A nanobody against a COX assembly mitochondrial protein

The surface this nanobody covered was mostly helical, with aliphatic and aromatic side chains set among charged and polar ones. It belonged to a COX assembly mitochondrial protein from Chlamydomonadales. Every structure and every effect on binding here was a computer's prediction, and none was measured.

The target had this sequence: MAATATDTVASGLVRSGAEAVEDSHVSPHARNKIVLKLSRIGEERCKSFIEDFNLCCKGRSFGQIFCKGKYNASQECIHRYMNEANFELVARRWISAGRPRKPDWGELLAGVQEEGDRLGRGAAERAGAAKS

The starting nanobody had this one: QVQLVESGGGSVQPGGSLRLSCVVSGYSFFLRSVGWFRQVPGKGLEWVSGIDVLEGSTYYADSVKGRFTISQDNAKNTVYLQMNSLKPEDTAMYYCAADYIIFPGKPFARYWGKGTQVTVSS

The two are predicted to dock like this:
């Protein structure tokens, strides 16, 4: 059995010896770099949610019970930036640019932060409207 | 969907060693961190160790530093936890877990395995 898509799923790890149809145009190095860039945007934009979650868990034995809401909020925020749609968008841009070794990340990532921020404003408006 | 399958648990005497394996599978999303949690009956989940699978940074709970080593084999999509100098208090159900982001020291992750039992007793 080869190290193919049937015995491994490269999600979360570098894809080795496997070629999935949707990944045939993106090398493992490029995939890792794109995910890292999206991760950094998510960590930056969601810093307050991550800090709120960290503070909730500080000194708590039952953090899973008491802090699940803050964990979920941090995950919802991070997912606005770190998701398959954004990965696919950035990967397509990289391919269209000729798969450069030193891409202009500003161009490749254009709009990712803004769209995630827009979704976050919509979520805040719905939560604010529900307060009464 | 990301799936995590643990193996390598078992029974060992104090001072012994075990190596846990976690095979990661799934095609639709790329994870940032993989790690290990454990649960002793009657206690909450305890984070044990984690690895940033993109950059290779490793993290350990104070209770296992110097005794446990986390590593990855990208060719096999597998994360390992080498557990040396095992103590009776290391007895627990060990869970592999994975997440989009690194949350070291927190009892949370997005994806979870079913667990593998480690028993350290005379």
């Amino acid at each position: 059995m080869a190290a193919t898509a049937t015995d491994t799923v490269a999600s979360g790890l570098v894809r080795s010896g496997a070629e999935a149809v949707e990944d045939s145009h993106v090398s493992p190095h490029a995939r890792n770099k794109i995910v890292l860039k999206l991760s950094r945007i998510g960590e930056e934009r969601c810093k307050s949610f991550i800090e709120d979650f960290n503070l909730c868990c500080k000194g708590r034995s039952f953090g899973q019970i008491f802090c699940k809401g803050k964990y979920n909020a941090s995950q919802e925020c991070i997912h606005r930036y770190m998701n398959e749609a954004n990965f696919e968008l950035v990967a397509r841009r990289w391919i269209s640019a000729g798969r450069p070794r030193k891409p202009d990340w500003g161009e490749l990532l254009a709009g990712v932060q803004e769209e995630g921020d827009r979704l976050g404003r919509g979520a805040a408006e719905r939560a604010g409207a529900a307060k009464s | 969907q990301v799936q995590l399958v643990e193996s390598g648990g078992g029974s060992v005497q104090p001072g012994g060693s075990l190596r846990l394996s976690c095979v990661v599978s799934g095609y639709s999303f790329f994870l940032r961190s993989v790690g290990w949690f454990r649960q002793v009956p009657g206690k909450g989940l305890e984070w044990v160790s984690g690895i940033d699978v993109l950059e290779g940074s490793t993290y350990y709970a104070d209770s296992v530093k110097g005794r446990f080593t986390i590593s990855q084999d990208n060719a096999k999509n597998t994360v390992y936890l080498q557990m040396n100098s095992l103590k009776p208090e290391d007895t627990a159900m060990y869970y592999c877990a994975a997440d989009y982001i690194i949350f070291p020291g927190k009892p949370f992750a997005r994806y979870w395995g079913k667990g593998t039992q480690v028993t350290v007793s005379s």

Residues were numbered straight along each chain, without an antibody numbering scheme. Each design carried one or more swaps and was compared with the parent sequence, meaning the best one up to that point. All swaps were in the binder, whose three binding loops are CDR1, CDR2 and CDR3.

1. Given phenylalanine 29 to glycine, arginine 32 to histidine and proline 107 to aspartate, the design was expected to fall short of the parent sequence in binding. In CDR1, Phe29 had rested on the target's Glu84, while Arg32 had made a hydrogen bond to its Ser39 and a salt bridge with its Glu43. Pro107 in CDR3 had touched the target's Gln64. The variant could not be placed reliably, and no single swap could be blamed.

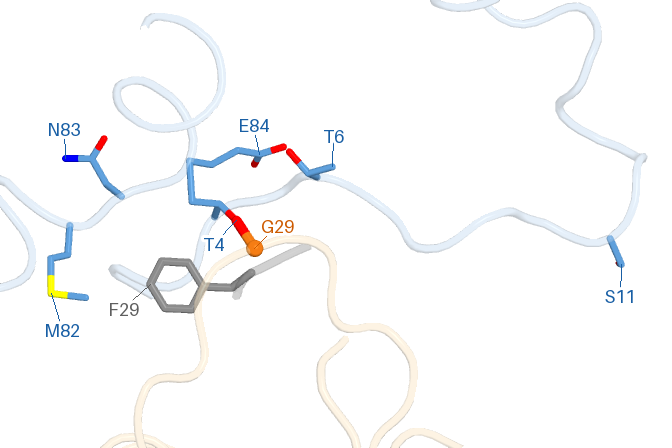
Phenylalanine 29 to glycine near the target's Met82, Asn83 and Glu84, with the old side chain gray, the new one orange and target residues blue. Each close-up shows one of several predicted models, with close polar atoms joined by dashes; some don't hold up in repeat predictions, and the text doesn't count them.

2. Put simply, phenylalanine 30 to leucine was predicted to make the binder stick less tightly. This CDR1 ring had leaned against the target's Val35. Leucine is also hydrophobic but smaller, and may have filled the space less well in this setting, although its placement was too uncertain to tell.

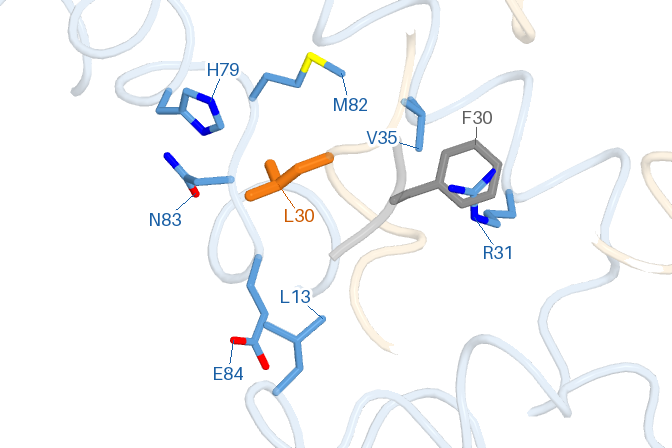
Phenylalanine 30 to leucine, with the target's Arg31, Val35, Met82 and Glu84.

3. The design with phenylalanine 30 to methionine, valine 53 to threonine and isoleucine 101 to phenylalanine was expected to bind less avidly than the parent sequence. Phe30 had met the target's Val35, and Ile101 in CDR3 had sat against its Glu43, Ile50 and Ile78. Val53 in CDR2 had no lasting partner. A ring at position 101 might have been too bulky, but there was no dependable structure to check.

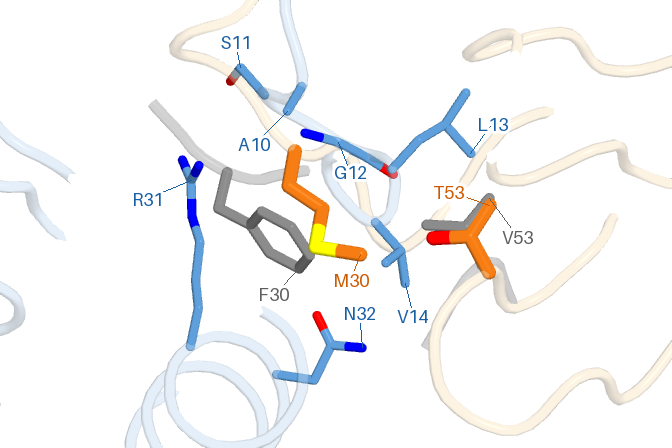
Phenylalanine 30 to methionine and valine 53 to threonine, laid onto the parent's pose near the target's Leu13, Arg31 and Asn32.

4. The bottom line on alanine 109 to valine was poorer predicted binding. This CDR3 alanine had only grazed the target's Tyr71, and the variant found no clear position on the target. So slight a contact did not explain the loss.

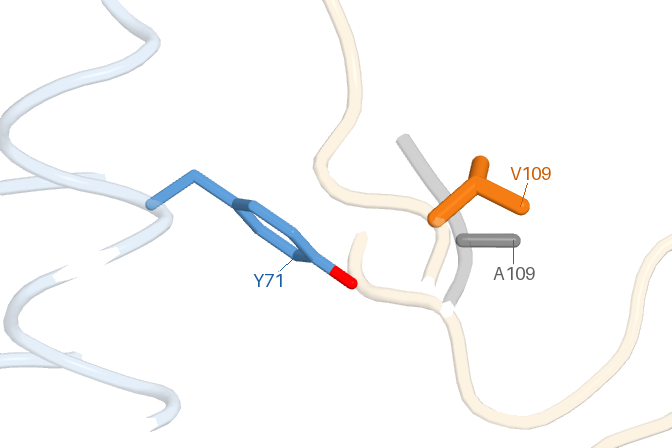
Alanine 109 to valine, laid onto the parent's pose beside the target's Tyr71.

5. There was reason to expect that phenylalanine 29 to asparagine, phenylalanine 30 to aspartate and aspartate 99 to tryptophan made binding weaker. The rings that had met the target's Glu84 and Val35 became small and polar. In CDR3, a bulky indole replaced the carboxylate that had hydrogen-bonded to the target's Tyr71 and Gln75. Any of these could have mattered, and the new contacts were uncertain.

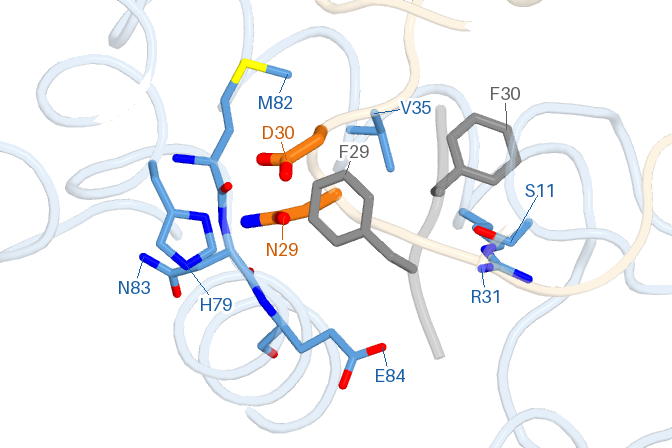
Phenylalanine 29 to asparagine and phenylalanine 30 to aspartate, laid onto the parent's pose near the target's Val35 and Glu84.

6. Given tyrosine 100 to arginine, the design was expected to surpass the parent sequence in binding. The CDR3 tyrosine had merely brushed the target's Gln75, Ile78, His79 and Met82. Arginine formed hydrogen bonds to Gln75 and His79, probably helped by its long reach and the donors at its tip. The binder also shifted, bringing its Phe30 against the target's Phe87. This swap was carried forward.

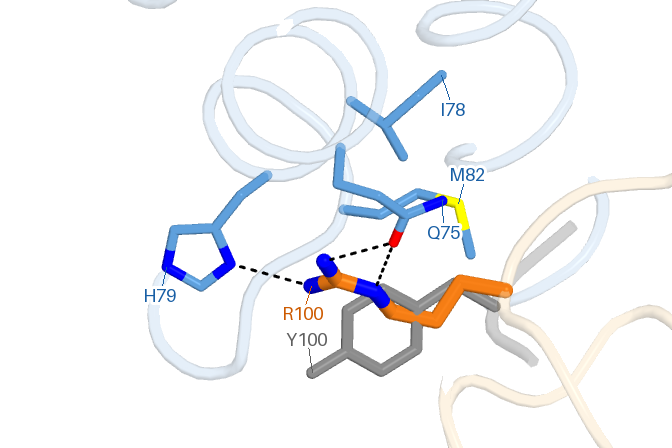
Tyrosine 100 to arginine, with the target's Gln75, Ile78, His79 and Met82.

7. In plain terms, arginine 100 to histidine, glycine 105 to glutamine and proline 107 to phenylalanine were predicted to loosen the binder's hold greatly. Within CDR3, Arg100 had bonded to the target's Gln75 and His79, Pro107 had touched its Cys57 and Gln64, and Gly105 had no regular partner. No trustworthy complex emerged. Histidine may have been too short, and replacing glycine and proline may have reshaped the loop.

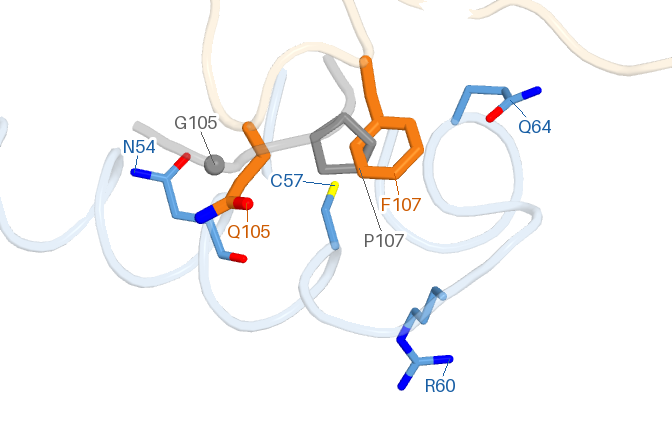
Proline 107 to phenylalanine and glycine 105 to glutamine, with the target's Asn54, Cys57, Arg60 and Gln64.

8. The phenylalanine 30 to leucine design, now built alongside Arg100, was predicted to bind far more avidly than the parent sequence. Leucine kept the ring's contacts with the target's Val35, Asn83, Glu84 and Phe87 but gave up Met82. As the pose shifted, the binder's Arg100 settled against Met82, and its Phe108 left the target's Cys57. The same swap had hurt in design 2, so its value apparently depended on Arg100 and the altered seating that came with it. Leu30 was kept.

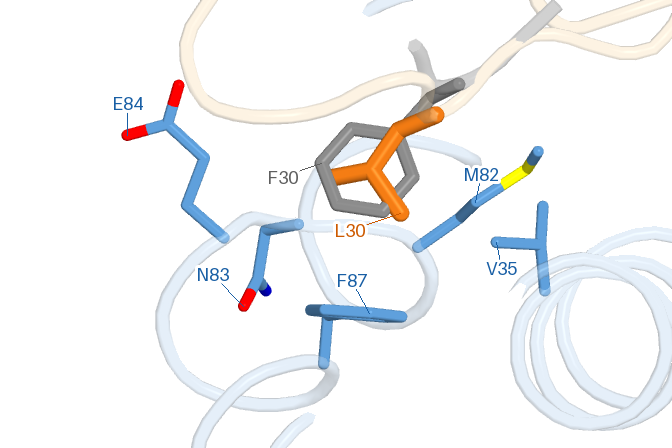
Phenylalanine 30 to leucine, with the target's Val35, Met82, Asn83, Glu84 and Phe87.

9. For serine 28 to asparagine, lysine 106 to leucine and phenylalanine 108 to lysine, the bottom line was much poorer computed binding. Position 28 in CDR1 skimmed the target's Glu84 either way. In CDR3, Leu106 kept the target's Phe53 but lost Cys57. Phe108 had nestled among the target's Phe53, Gln64, Cys67, Lys68 and Tyr71, whereas lysine held only Tyr71, suggesting that a flexible, charged chain suited this pocket badly. The binder's Leu30 and Phe103 lost contacts too.

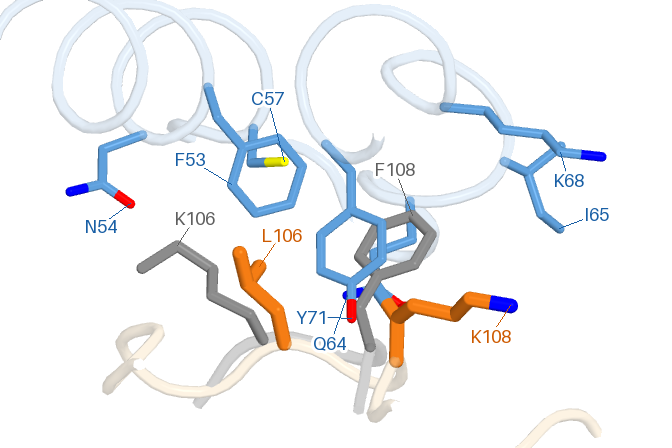
Phenylalanine 108 to lysine and lysine 106 to leucine, with the target's Phe53, Cys57, Lys68 and Tyr71.

10. There was reason to expect that arginine 32 to asparagine made binding much weaker. Arginine had reached the target's Ser39 and Glu43, and without it the binder had no convincing placement. Asparagine is short and neutral, so loss of the salt bridge was a plausible cause.

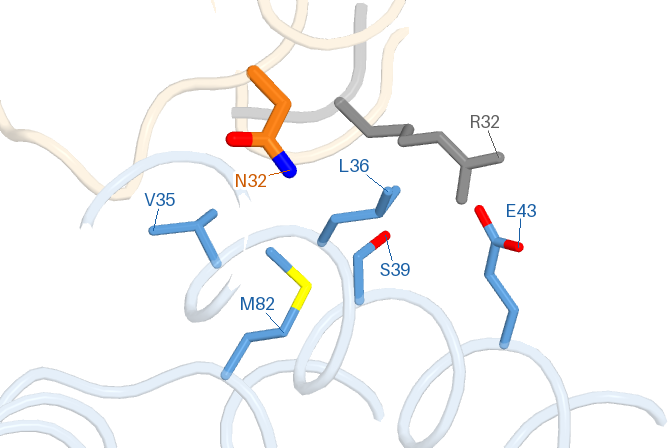
Arginine 32 to asparagine, with the target's Leu36, Ser39 and Glu43.

11. Given aspartate 99 to glycine, lysine 106 to asparagine and phenylalanine 108 to histidine, binding was expected to fall far short of the parent sequence. Glycine had no side chain to offer the target's Tyr71 and Gln75. The other swaps put smaller, polar groups where Lys106 and Phe108 had covered the target's Phe53 and its neighbours. The resulting complex was uncertain, and the effects could not be separated.

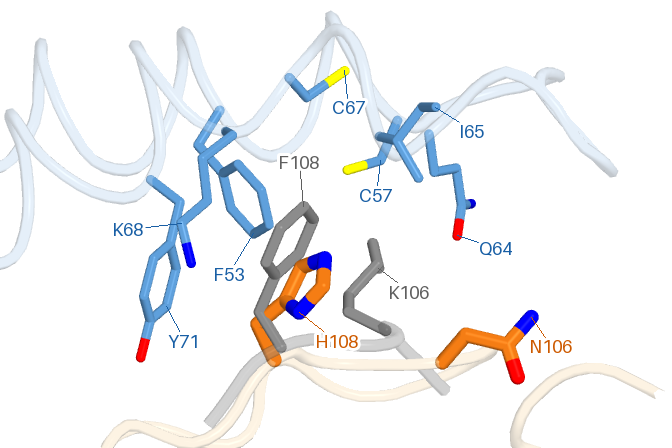
Phenylalanine 108 to histidine and lysine 106 to asparagine, laid onto the parent's pose near the target's Phe53, Cys57 and Tyr71.

12. Put simply, arginine 32 to tyrosine, isoleucine 101 to serine and proline 107 to threonine were predicted to make the binder stick far less tightly. Ile101 had lain against the target's Ile50, Ser74 and Ile78, and Pro107 against its Gln64. No new contacts could be trusted. Losing the charge opposite the target's Glu43 echoed design 10, though the other swaps may have contributed.

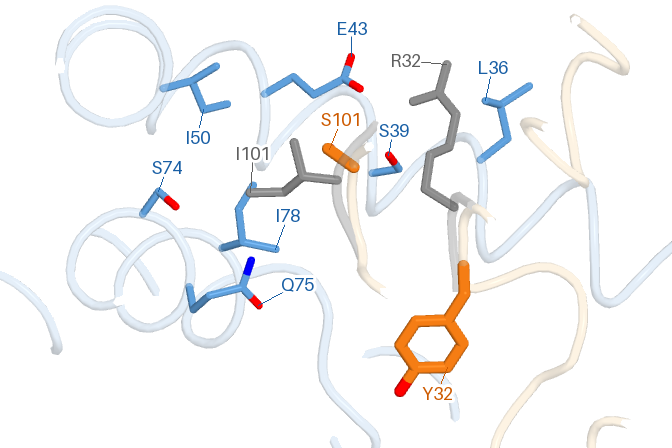
Arginine 32 to tyrosine and isoleucine 101 to serine, laid onto the parent's pose near the target's Ser39, Glu43, Ile50 and Ile78.

13. The valine 53 to leucine design was expected to bind less avidly than the parent sequence. Neither side chain touched the target consistently, so the contacts offered no explanation. An indirect effect on the shape of CDR2 was one possibility.

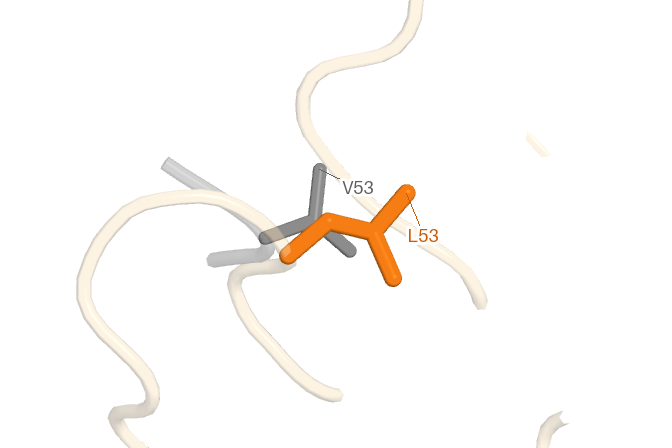
Valine 53 to leucine, with no target residue near enough to be drawn.

14. The bottom line on leucine 31 to phenylalanine, phenylalanine 103 to leucine and phenylalanine 108 to tyrosine was essentially unchanged predicted binding. Position 31 in CDR1 still just brushed the target's Val35 and Met82. In CDR3, Leu103 kept the target's Phe53 but lost Ile50 and Tyr71. Tyr108 preserved the ring's packing and added hydrogen bonds to the target's backbone at Gln64 and Lys68, while Lys106 gained the target's Asn54. Gains and losses may have cancelled, and the parent sequence stayed.

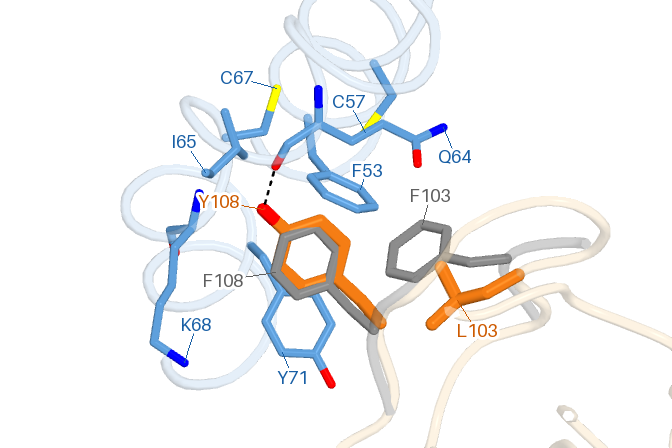
Phenylalanine 108 to tyrosine and phenylalanine 103 to leucine, with the target's Phe53, Gln64, Lys68 and Tyr71.

15. There was reason to expect that leucine 30 to isoleucine, phenylalanine 103 to isoleucine and arginine 110 to glutamate made binding stronger. Ile30 traded the target's Val35 for Met82, and Ile103 held its Phe53 and Tyr71 while releasing Ile50. Glu110 in CDR3 retained a backbone hydrogen bond to Tyr71 and added a bond to the target's His79, a natural partner for a carboxylate. Arg100 now also rested on His79, and Lys106 on the target's Asn54. No swap could be credited alone, and all three were carried forward.

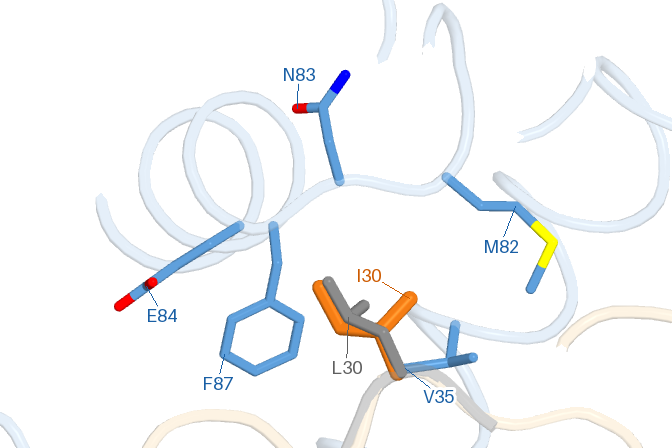
Leucine 30 to isoleucine, with the target's Val35, Met82, Asn83, Glu84 and Phe87.

16. Given leucine 54 to aspartate, the design was expected to fall far below the parent sequence in binding. This CDR2 leucine had lain across the target's Asn32, Val35 and Leu36. The variant had no reliable pose, perhaps because burying a charge against that largely greasy patch was too costly.

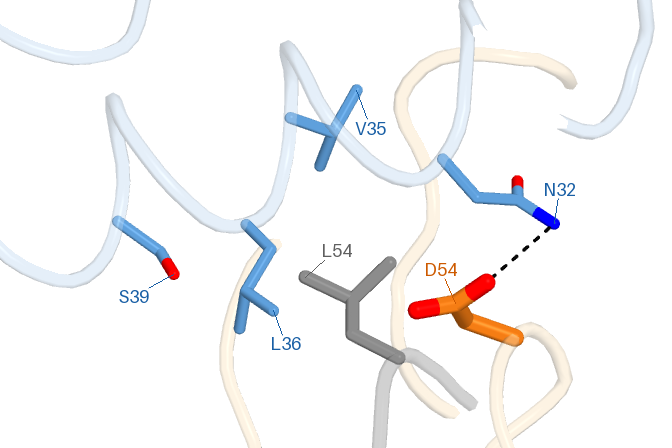
Leucine 54 to aspartate, with the target's Asn32, Val35, Leu36 and Ser39.

17. In short, phenylalanine 108 to glycine was predicted to make the binder stick less tightly. The ring had touched the target's Phe53, Gln64, Ile65, Cys67, Lys68 and Tyr71, and glycine maintained none of this. The binder's Ile103 picked up the target's Asn54, but Lys106 let go of both Asn54 and Cys57. The ring therefore seemed to fill the pocket and also help position its neighbours.

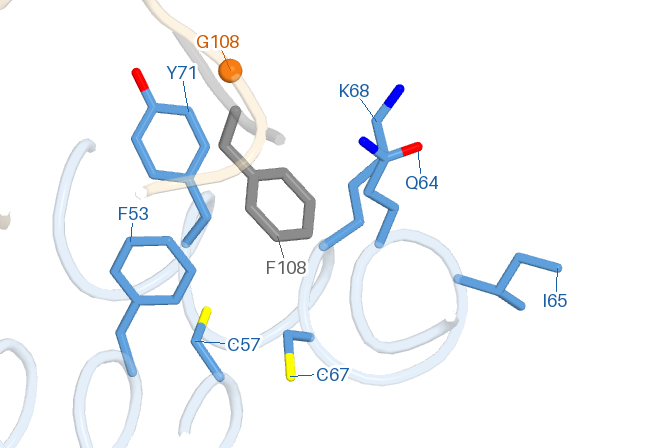
Phenylalanine 108 to glycine, with the target's Phe53, Gln64, Ile65, Lys68 and Tyr71.

18. The design with leucine 31 to tyrosine, arginine 32 to histidine and aspartate 99 to glutamate was predicted to bind far less avidly than the parent sequence. Leu31 had hardly met the target's Val35, but Arg32 had engaged its Ser39 and Glu43, and Asp99 its Tyr71 and Gln75. Histidine is short and mostly neutral, and glutamate's extra carbon could have misplaced the carboxylate. Without a credible pose, both ideas remained inferences.

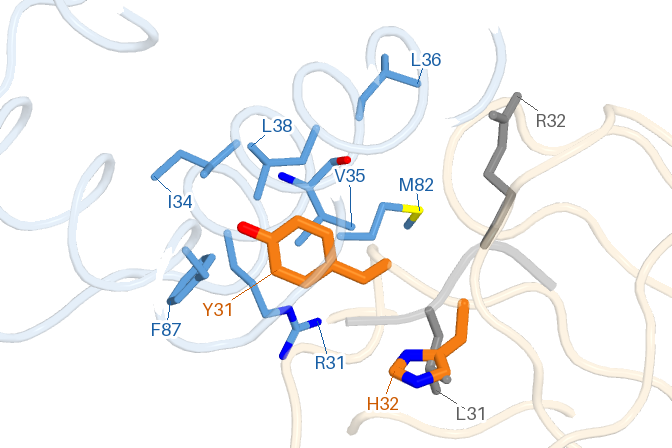
Arginine 32 to histidine and leucine 31 to tyrosine, laid onto the parent's pose near the target's Val35, Leu36, Met82 and Phe87.

The best overall was design 15, which had a confidently modelled interface and was predicted to bind far better than the start. It differed from the start in carrying Ile30, Arg100, Ile103 and Glu110.

Its sequence was: QVQLVESGGGSVQPGGSLRLSCVVSGYSFILRSVGWFRQVPGKGLEWVSGIDVLEGSTYYADSVKGRFTISQDNAKNTVYLQMNSLKPEDTAMYYCAADRIIIPGKPFAEYWGKGTQVTVSS

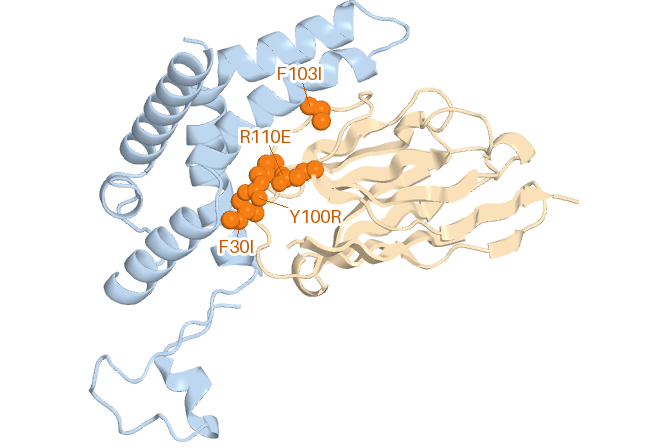
The whole final complex, with the target pale blue, the binder pale orange and the side chains that differ from the start as orange spheres.

So what did this target want from a binder? In CDR1 and CDR2, the predictions favored a long, positive side chain at position 32, facing the target's Ser39 and Glu43, and a hydrophobic one at 54, over its Val35 and Leu36. Once Arg100 was present, they favored a branched aliphatic residue at 30, near the target's Phe87. The binder's Glu55 paired with the target's Arg40 but was never varied.

In CDR3, they favored arginine at 100, reaching the target's His79 and Met82, and an aromatic ring at 108, beside its Phe53 and Tyr71. Phenylalanine served there, and tyrosine appeared tolerable. The binder's Ile103 and Glu110 were supported only as part of a combination, and its hydrogen-bonding Asp99 looked worth keeping, though it was never swapped alone.

The predictions argued against removing the charge at binder position 32, putting an acid at 54 or stripping the ring from 108. Even modest enlargements at 53 and 109 were disfavored, despite little contact with the target. And position 30 showed why a rejected swap could deserve another look once the binder had shifted.